# Antibody Fv designs against a cold-shock protein

Target, a cold-shock protein from the Terrabacteria group (possibly one domain of it): MLTGVVRRYDAERGFGFIQRDDAGGADVFVHRSAAGDGLVEGDKVEFRLGSGPKGPRAETIRVLEKATGPTAGGAYRPFFRR

Starting Fv: VH: QVQLVQSGAEVKKPGSSVKVSCKASGYNFSIYDIHWVRQAPGQGLEWMGWIFLYLDETQYNEKFKGRVTITADKSTSTAYMELSSLRSEDTAVYYCAREDRPGFYWGQGTTVTVSS VL: DIQMTQSPSSLSASVGDRVTITCKASQNVKKRFAWYQQKPGKAPKSLISSATNLESGVPSRFSGSGSGTDFTLTISSLQPEDFATYFCQQNHGKTSTFGQGTKVEIK

In silico complex, binder last:
Amino acid sequence: MLTGVVRRYDAERGFGFIQRDDAGGADVFVHRSAAGDGLVEGDKVEFRLGSGPKGPRAETIRVLEKATGPTAGGAYRPFFRR
Amino acid sequence: QVQLVQSGAEVKKPGSSVKVSCKASGYNFSIYDIHWVRQAPGQGLEWMGWIFLYLDETQYNEKFKGRVTITADKSTSTAYMELSSLRSEDTAVYYCAREDRPGFYWGQGTTVTVSS
Amino acid sequence: DIQMTQSPSSLSASVGDRVTITCKASQNVKKRFAWYQQKPGKAPKSLISSATNLESGVPSRFSGSGSGTDFTLTISSLQPEDFATYFCQQNHGKTSTFGQGTKVEIK
């Protein structure tokens, strides 16, 4: 089980990336199929590493803390309903 | 901070090719799209295409399909745009841009002049 | 292809005027829409993303509205530094297109 922060999530194109909290990890790819109702840039998540065609990807994703506030809104530009 | 630094101005003859580079810094290069946009003298902005290195995806404006190739090198964090079979109408400033969130970052532009 | 039509192509205005520029998309682009400012010899500068979101450092006299096909950029009180060319852009799906631009000139 790893934790991280959603760095990018593009719901229209169906993918995103998680920045890992541990020091040694590259950003982890997220496919829409693992994102449930969708992720928001700045969400704090728990996940497992799995495998995909282009390398590691996040699986079993659980949102620990939803993105909030102006910083999340500023770095996060929702394409969805507010 | 995010920067996009482009290669220098070029003067080319009709029928030749040009390859413009765009070196990115200050972010994870492979997880954002890089776009190429050109502007002829006195004219508007014309989108040429994009590359998304992580998925090895490219998309081109149909106007340029067959003449434009967009590539990238992860190890140097550099995107490239090559335009072949140059014509005088290809005289323009060529920009690279990371226009996805958070915010838009543009290279300084590369002037390409096509003249005999 | 999604066509972007800006109106007007140019306008003359005085400092202090309210300026409105419109852009119409040939298809629904939702809020995948942006406005740019460009001064001669410079790269474009992002003003508004997602149709309505003001970019960091852009003065509050700029505002954007609309979604779908009809979009508006408003400058509530034109300043000397706002004389420039303005472009709209759609970024819906896999392609992008720009409007032809609107040149805002001093009267």

HC and LC mark the Fv's heavy- and light-chain residues, and unmarked residues belong to the target. Numbering is sequential along each chain, not an antibody scheme. All structures and binding effects described here were computed, and none was measured.

The site combined an aromatic strand surface (Phe15, Phe17, Phe29) with charged neighbors, including Arg8, Glu12, Arg13, Asp27 and Lys54. Initially, HC CDR-H1 and CDR-H2 covered the aromatics, while LC CDR-L1 and CDR-L3 met Glu12. Each design was built on and compared with the reference, the best design so far.

## Design 1

HC Tyr32→Glu was predicted to impair binding severely. This CDR-H1 tyrosine had packed against Arg8, and with glutamate no reliable pose emerged. An opposite charge apparently could not substitute for a ring lying against the arginine.

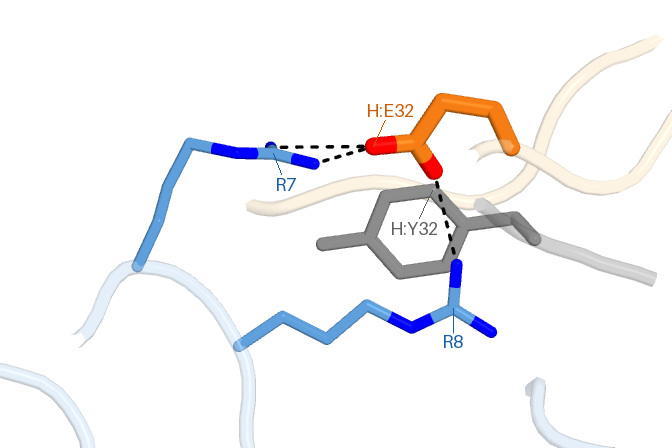
HC Tyr32→Glu beside target Arg7 and Arg8, with the old side chain gray, the new one orange and target residues blue. The close-ups each come from a single predicted structure, whose polar contacts are dashed; the text follows the consensus of the predictions, so the two can differ.

## Design 2

HC Ile31→Met/HC Asp100→Thr was computed to be unfavorable. HC Ile31 had rested on Phe17 and hydrogen-bonded through its backbone to Arg8, whereas HC Asp100, in CDR-H3, had no consistent contact. Flexible methionine may have fitted less well, but the placement was uncertain and either replacement could have been responsible.

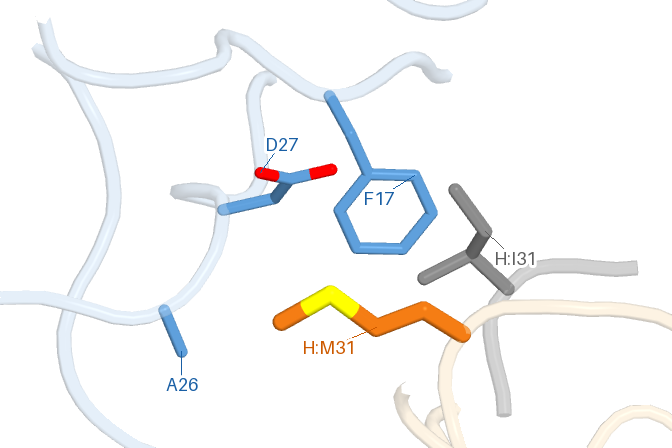
HC Ile31→Met with target Phe17, Ala26 and Asp27.

## Design 3

LC Phe33→Leu left predicted binding about the same. Neither side chain engaged the target from this CDR-L1 position. The pose moved, bringing HC Arg101 near the like-charged Arg8, and the replacement was not kept.

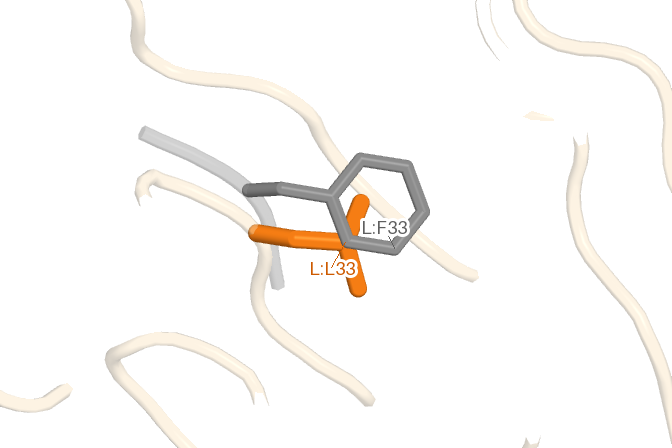
LC Phe33→Leu, with no target residue close enough to draw.

## Design 4

With HC Ile31→Ser/LC His92→Arg, the Fv was expected to be a much weaker binder. Serine removed most of the hydrocarbon that had covered Phe17, and arginine displaced a CDR-L3 histidine hydrogen-bonded to Glu12. No dependable pose remained, and the two effects could not be separated.

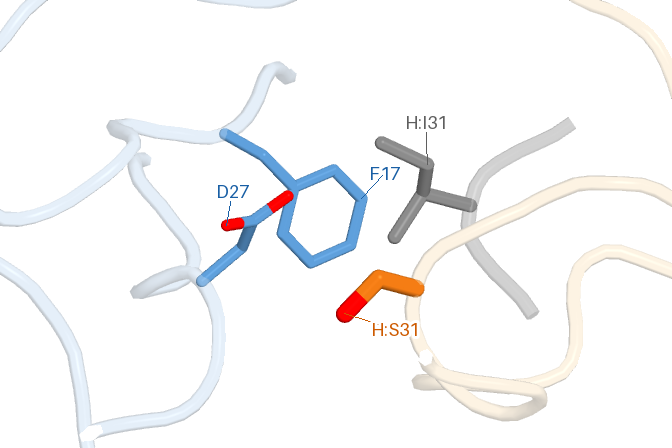
HC Ile31→Ser near target Phe17 and Asp27.

## Design 5

HC Asp56→Asn/LC Glu55→Leu was computed to be roughly neutral and was not retained. The pose shifted, and both acids' salt bridges disappeared, to Lys54 from CDR-H2 and to Arg77 from CDR-L2. These pairs probably contributed little, as is common when water competes for the charges.

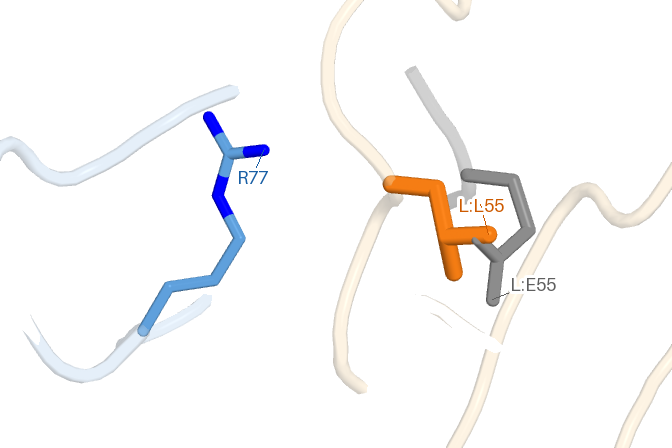
LC Glu55→Leu beside target Arg77.

## Design 6

A large loss of binding was predicted for HC Ile31→Asp/LC His92→Glu. The complex could not be modelled reliably. In the reference geometry, one new carboxylate would have sat by Phe17 and Asp27 and the other by Glu12, so repulsion was plausible at both sites.

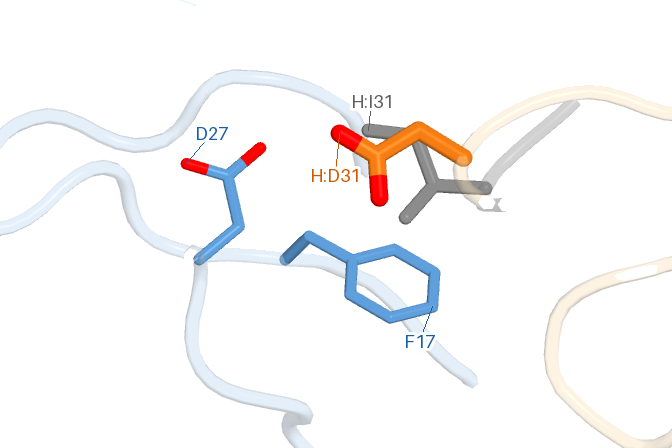
HC Ile31→Asp laid onto the earlier pose, with target Phe17 and Asp27.

## Design 7

HC Tyr32→Glu/LC Arg32→Ile was computed to be strongly unfavorable. It removed the ring on Arg8 and the CDR-L1 arginine that packed and paired with Glu12, leaving no trustworthy pose. Since the HC replacement had done similar damage alone, the LC replacement's cost remained unknown.

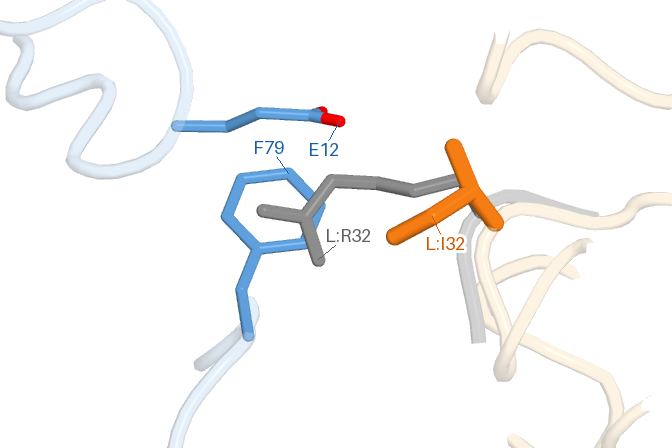
LC Arg32→Ile laid onto the earlier pose, with target Glu12 and Phe79.

## Design 8

HC Asp33→Glu/HC Trp50→Tyr was predicted to improve binding and became the reference. The CDR-H1 aspartate had paired only with Arg13; in the adjusted pose, glutamate, one methylene longer, bridged both Arg8 and Arg13. Either aromatic at HC 50, in CDR-H2, only grazed Arg13. Extra reach was the likelier explanation, although neither replacement was tested alone.

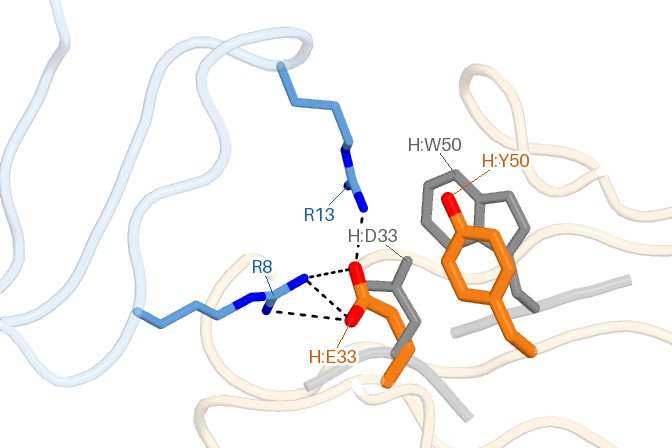
HC Asp33→Glu/HC Trp50→Tyr with target Arg8 and Arg13.

## Design 9

HC Ile31→Leu/HC Pro102→Tyr gave a design expected to bind far more weakly. The reference's packing of HC Ile31 on Phe17 and of CDR-H3's HC Pro102 on Pro78 gave way to an unresolved pose. Leucine's different branching may have mattered, but so may exchanging a rigid proline for a bulky ring.

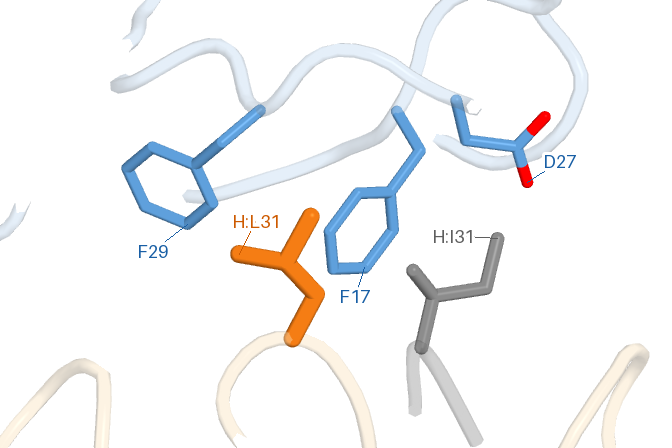
HC Ile31→Leu with target Phe17, Asp27 and Phe29.

## Design 10

HC Leu55→Phe/HC Asp100→Asn was computed to be favorable, and both replacements were carried forward. The CDR-H2 leucine had only brushed the target, whereas phenylalanine packed on Phe29 and Lys54 as the pose moved. HC 100 lost its faint contacts with Tyr76 through Phe80. The broader ring plausibly covered the aromatic surface better, though removing the charge may also have helped.

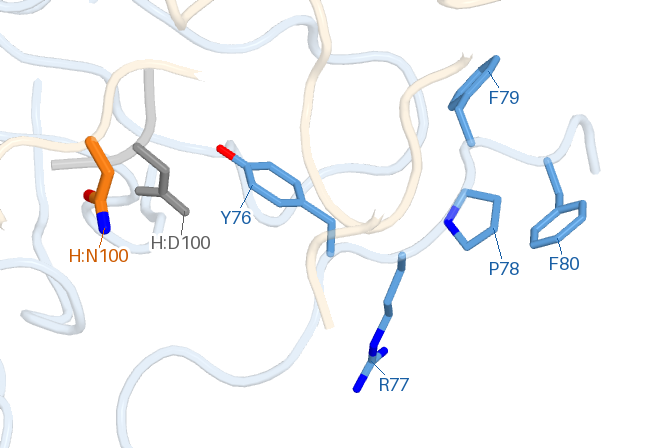
HC Asp100→Asn near target Tyr76 through Phe80.

## Design 11

HC Tyr32→Gln was predicted to impair binding greatly. In this reference, the tyrosine both packed on Arg8 and hydrogen-bonded to the Arg7 backbone. Glutamine did neither, the pose shifted, and LC Arg32 lost its salt bridge to Glu12. With a neutral replacement faring like glutamate, the missing tyrosine seemed more important than the added charge.

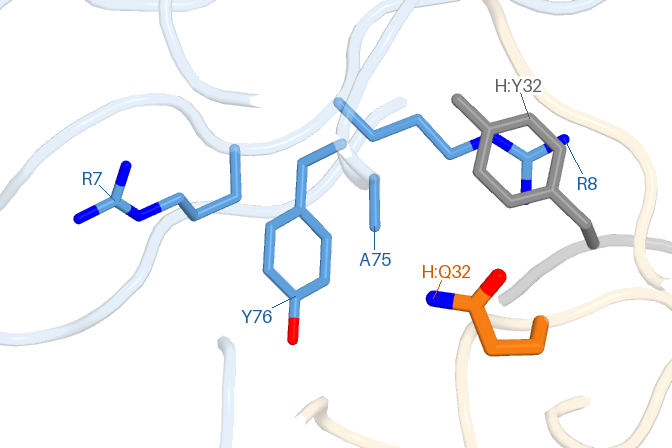
HC Tyr32→Gln with target Arg7, Arg8, Ala75 and Tyr76.

## Design 12

LC Gly93→Asn was expected to make a stronger binder and became the reference. Glycine had lain at the fringe of Arg13, while asparagine made a backbone hydrogen bond to Glu12, a contact also seen in the starting design. The side chain may have steadied CDR-L3, enough to outweigh LC Lys94 approaching the like-charged Arg13.

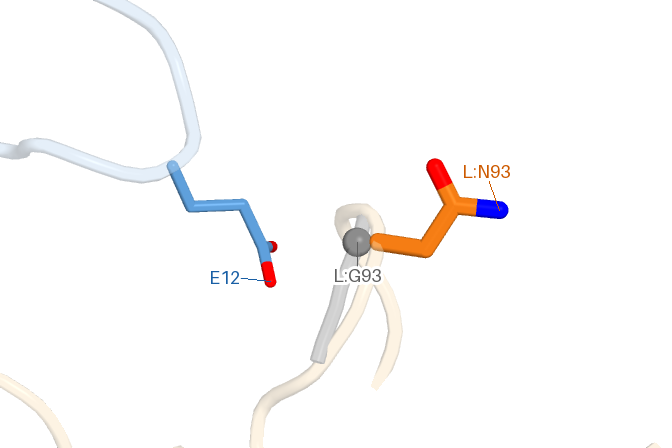
LC Gly93→Asn beside target Glu12, with the old binder laid onto the new pose.

## Design 13

HC Arg101→Ser/LC Asn93→Gly made little difference to predicted binding and was not adopted. CDR-H3 traded a salt bridge to Glu41 for a hydrogen bond to Asp10, and LC 93 let go of Glu12. In the shifted pose, LC Arg32 packed on Arg13 despite their like charges, and CDR-H2 lost contacts with Arg13, Phe15 and Lys54. The contacts did not explain why these losses cost so little.

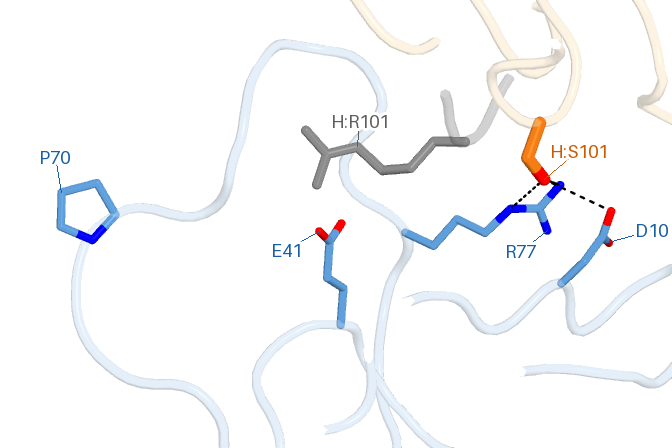
HC Arg101→Ser with target Asp10, Glu41, Pro70 and Arg77.

## Design 14

HC Ser30→Glu/HC Pro102→Ser was computed to be essentially neutral, so the reference stood. Neither position, in CDR-H1 and CDR-H3 respectively, held a steady contact before or after. The pose moved and HC Asn100 gained a hydrogen bond to Glu41, without evident benefit.

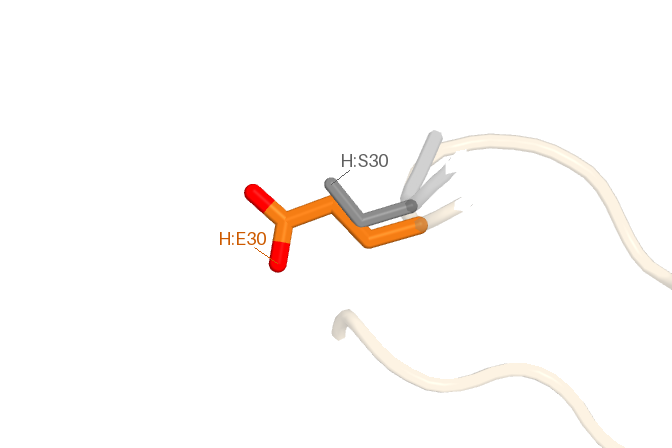
HC Ser30→Glu, with no target residue close enough to draw.

## Design 15

For HC Gly26→Ser/HC Phe52→Gln, binding was predicted to be sharply impaired. The CDR-H2 phenylalanine had spanned Phe15 and Phe17, but glutamine reached only Phe15; HC 26 lost just a glancing contact with Tyr76. As the pose shifted, HC Asn28 released Asp27, and HC Glu99 replaced HC Glu33 as Arg8's partner. Lost aromatic packing was the likelier cause, though removing glycine could have strained CDR-H1.

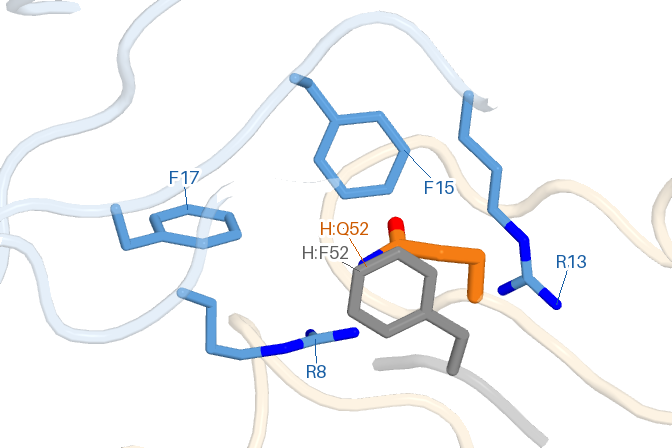
HC Phe52→Gln with target Arg8, Arg13, Phe15 and Phe17.

## Design 16

HC Phe55→Asp/LC His92→Asn was expected to yield a far weaker binder. The ring had packed on Arg13, Phe15, Phe29 and Lys54; aspartate retained only Lys54, adding a salt bridge to it. The pose changed, and both LC 92 and LC Asn93 lost Glu12. One new ion pair apparently could not offset losses in two regions.

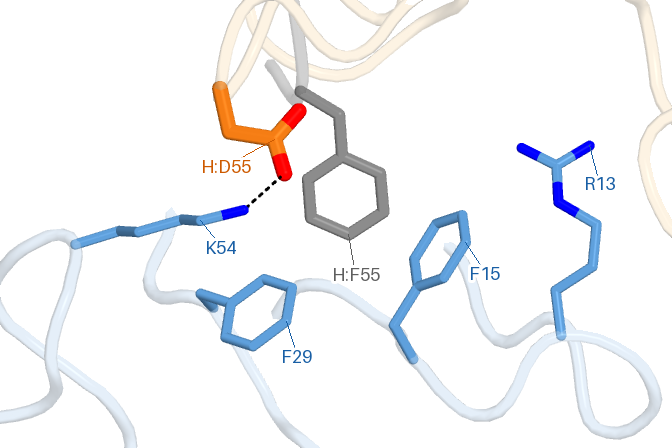
HC Phe55→Asp with target Arg13, Phe15, Phe29 and Lys54.

## Design 17

HC Tyr32→Asp/LC Asn93→Ser was computed to be highly unfavorable. Aspartate kept neither tyrosine contact, with Arg7 or Arg8, and serine did not hold Glu12. In the altered pose, HC Phe55 also left Phe15 and LC His92 lost its hydrogen bond. This fitted the earlier results at HC 32, although serine may have shared the cost.

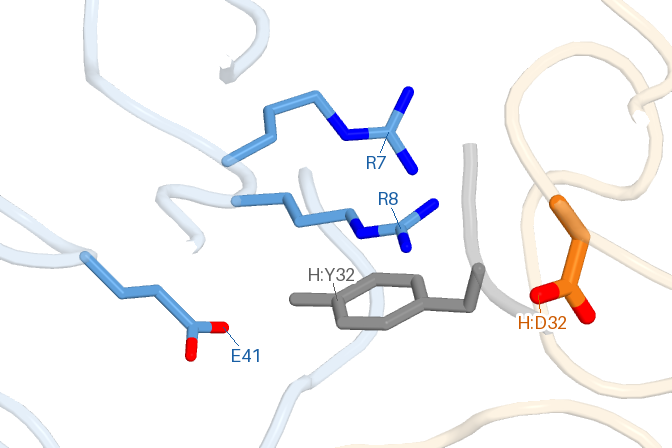
HC Tyr32→Asp with target Arg7, Arg8 and Glu41.

## Design 18

HC Arg101→Asn left predicted binding largely unchanged and was not kept. The salt bridge to Glu41 gave way to marginal contacts with Tyr9 and Asp10, suggesting that this ion pair was dispensable.

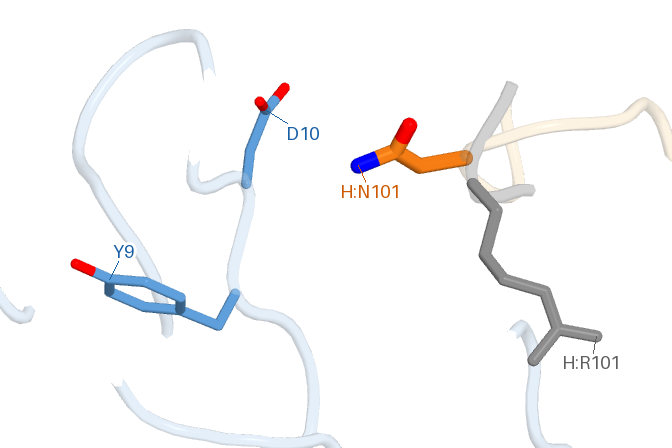
HC Arg101→Asn near target Tyr9 and Asp10, with the old binder laid onto the new pose.

## The best design and what the target favored

Design 12 was the best overall, carrying HC Asp33→Glu/HC Trp50→Tyr/HC Leu55→Phe/HC Asp100→Asn/LC Gly93→Asn. It was expected to be a much stronger binder than the start, and its interface was modelled with confidence.

Final Fv: VH: QVQLVQSGAEVKKPGSSVKVSCKASGYNFSIYEIHWVRQAPGQGLEWMGYIFLYFDETQYNEKFKGRVTITADKSTSTAYMELSSLRSEDTAVYYCARENRPGFYWGQGTTVTVSS VL: DIQMTQSPSSLSASVGDRVTITCKASQNVKKRFAWYQQKPGKAPKSLISSATNLESGVPSRFSGSGSGTDFTLTISSLQPEDFATYFCQQNHNKTSTFGQGTKVEIK

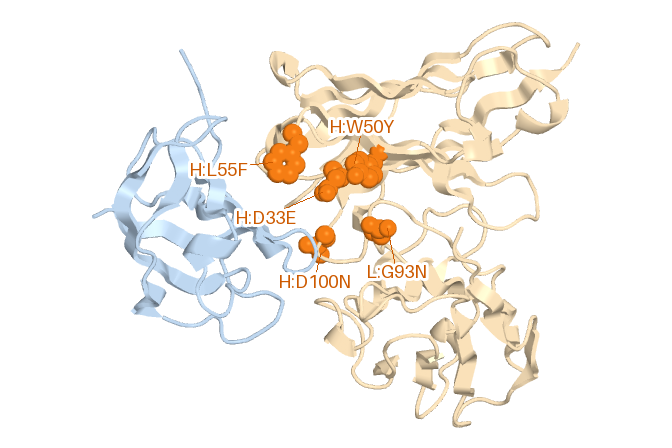
The final complex, target pale blue and binder pale orange, with side chains that differ from the start as orange spheres.

The predictions favored broad coverage of Phe15, Phe17 and Phe29 by aromatics at HC 52, 54 and 55, with isoleucine at HC 31 alongside. HC Tyr54 was never varied, and the other three changed only in pairs. The clearest preference was for tyrosine at HC 32, against Arg7 and Arg8.

Among polar contacts, they favored a glutamate at HC 33 long enough to reach Arg8 and Arg13, and LC Arg32, LC His92 and LC Asn93 around Glu12. Only the asparagine's benefit was isolated, and it may depend on context. Salt bridges from HC 56, HC 101 and LC 55 appeared expendable.

The predictions argued against trading the packing residues at HC 31, 32, 52 and 55 for polar or acidic ones, even where a basic target residue offered a tempting partner.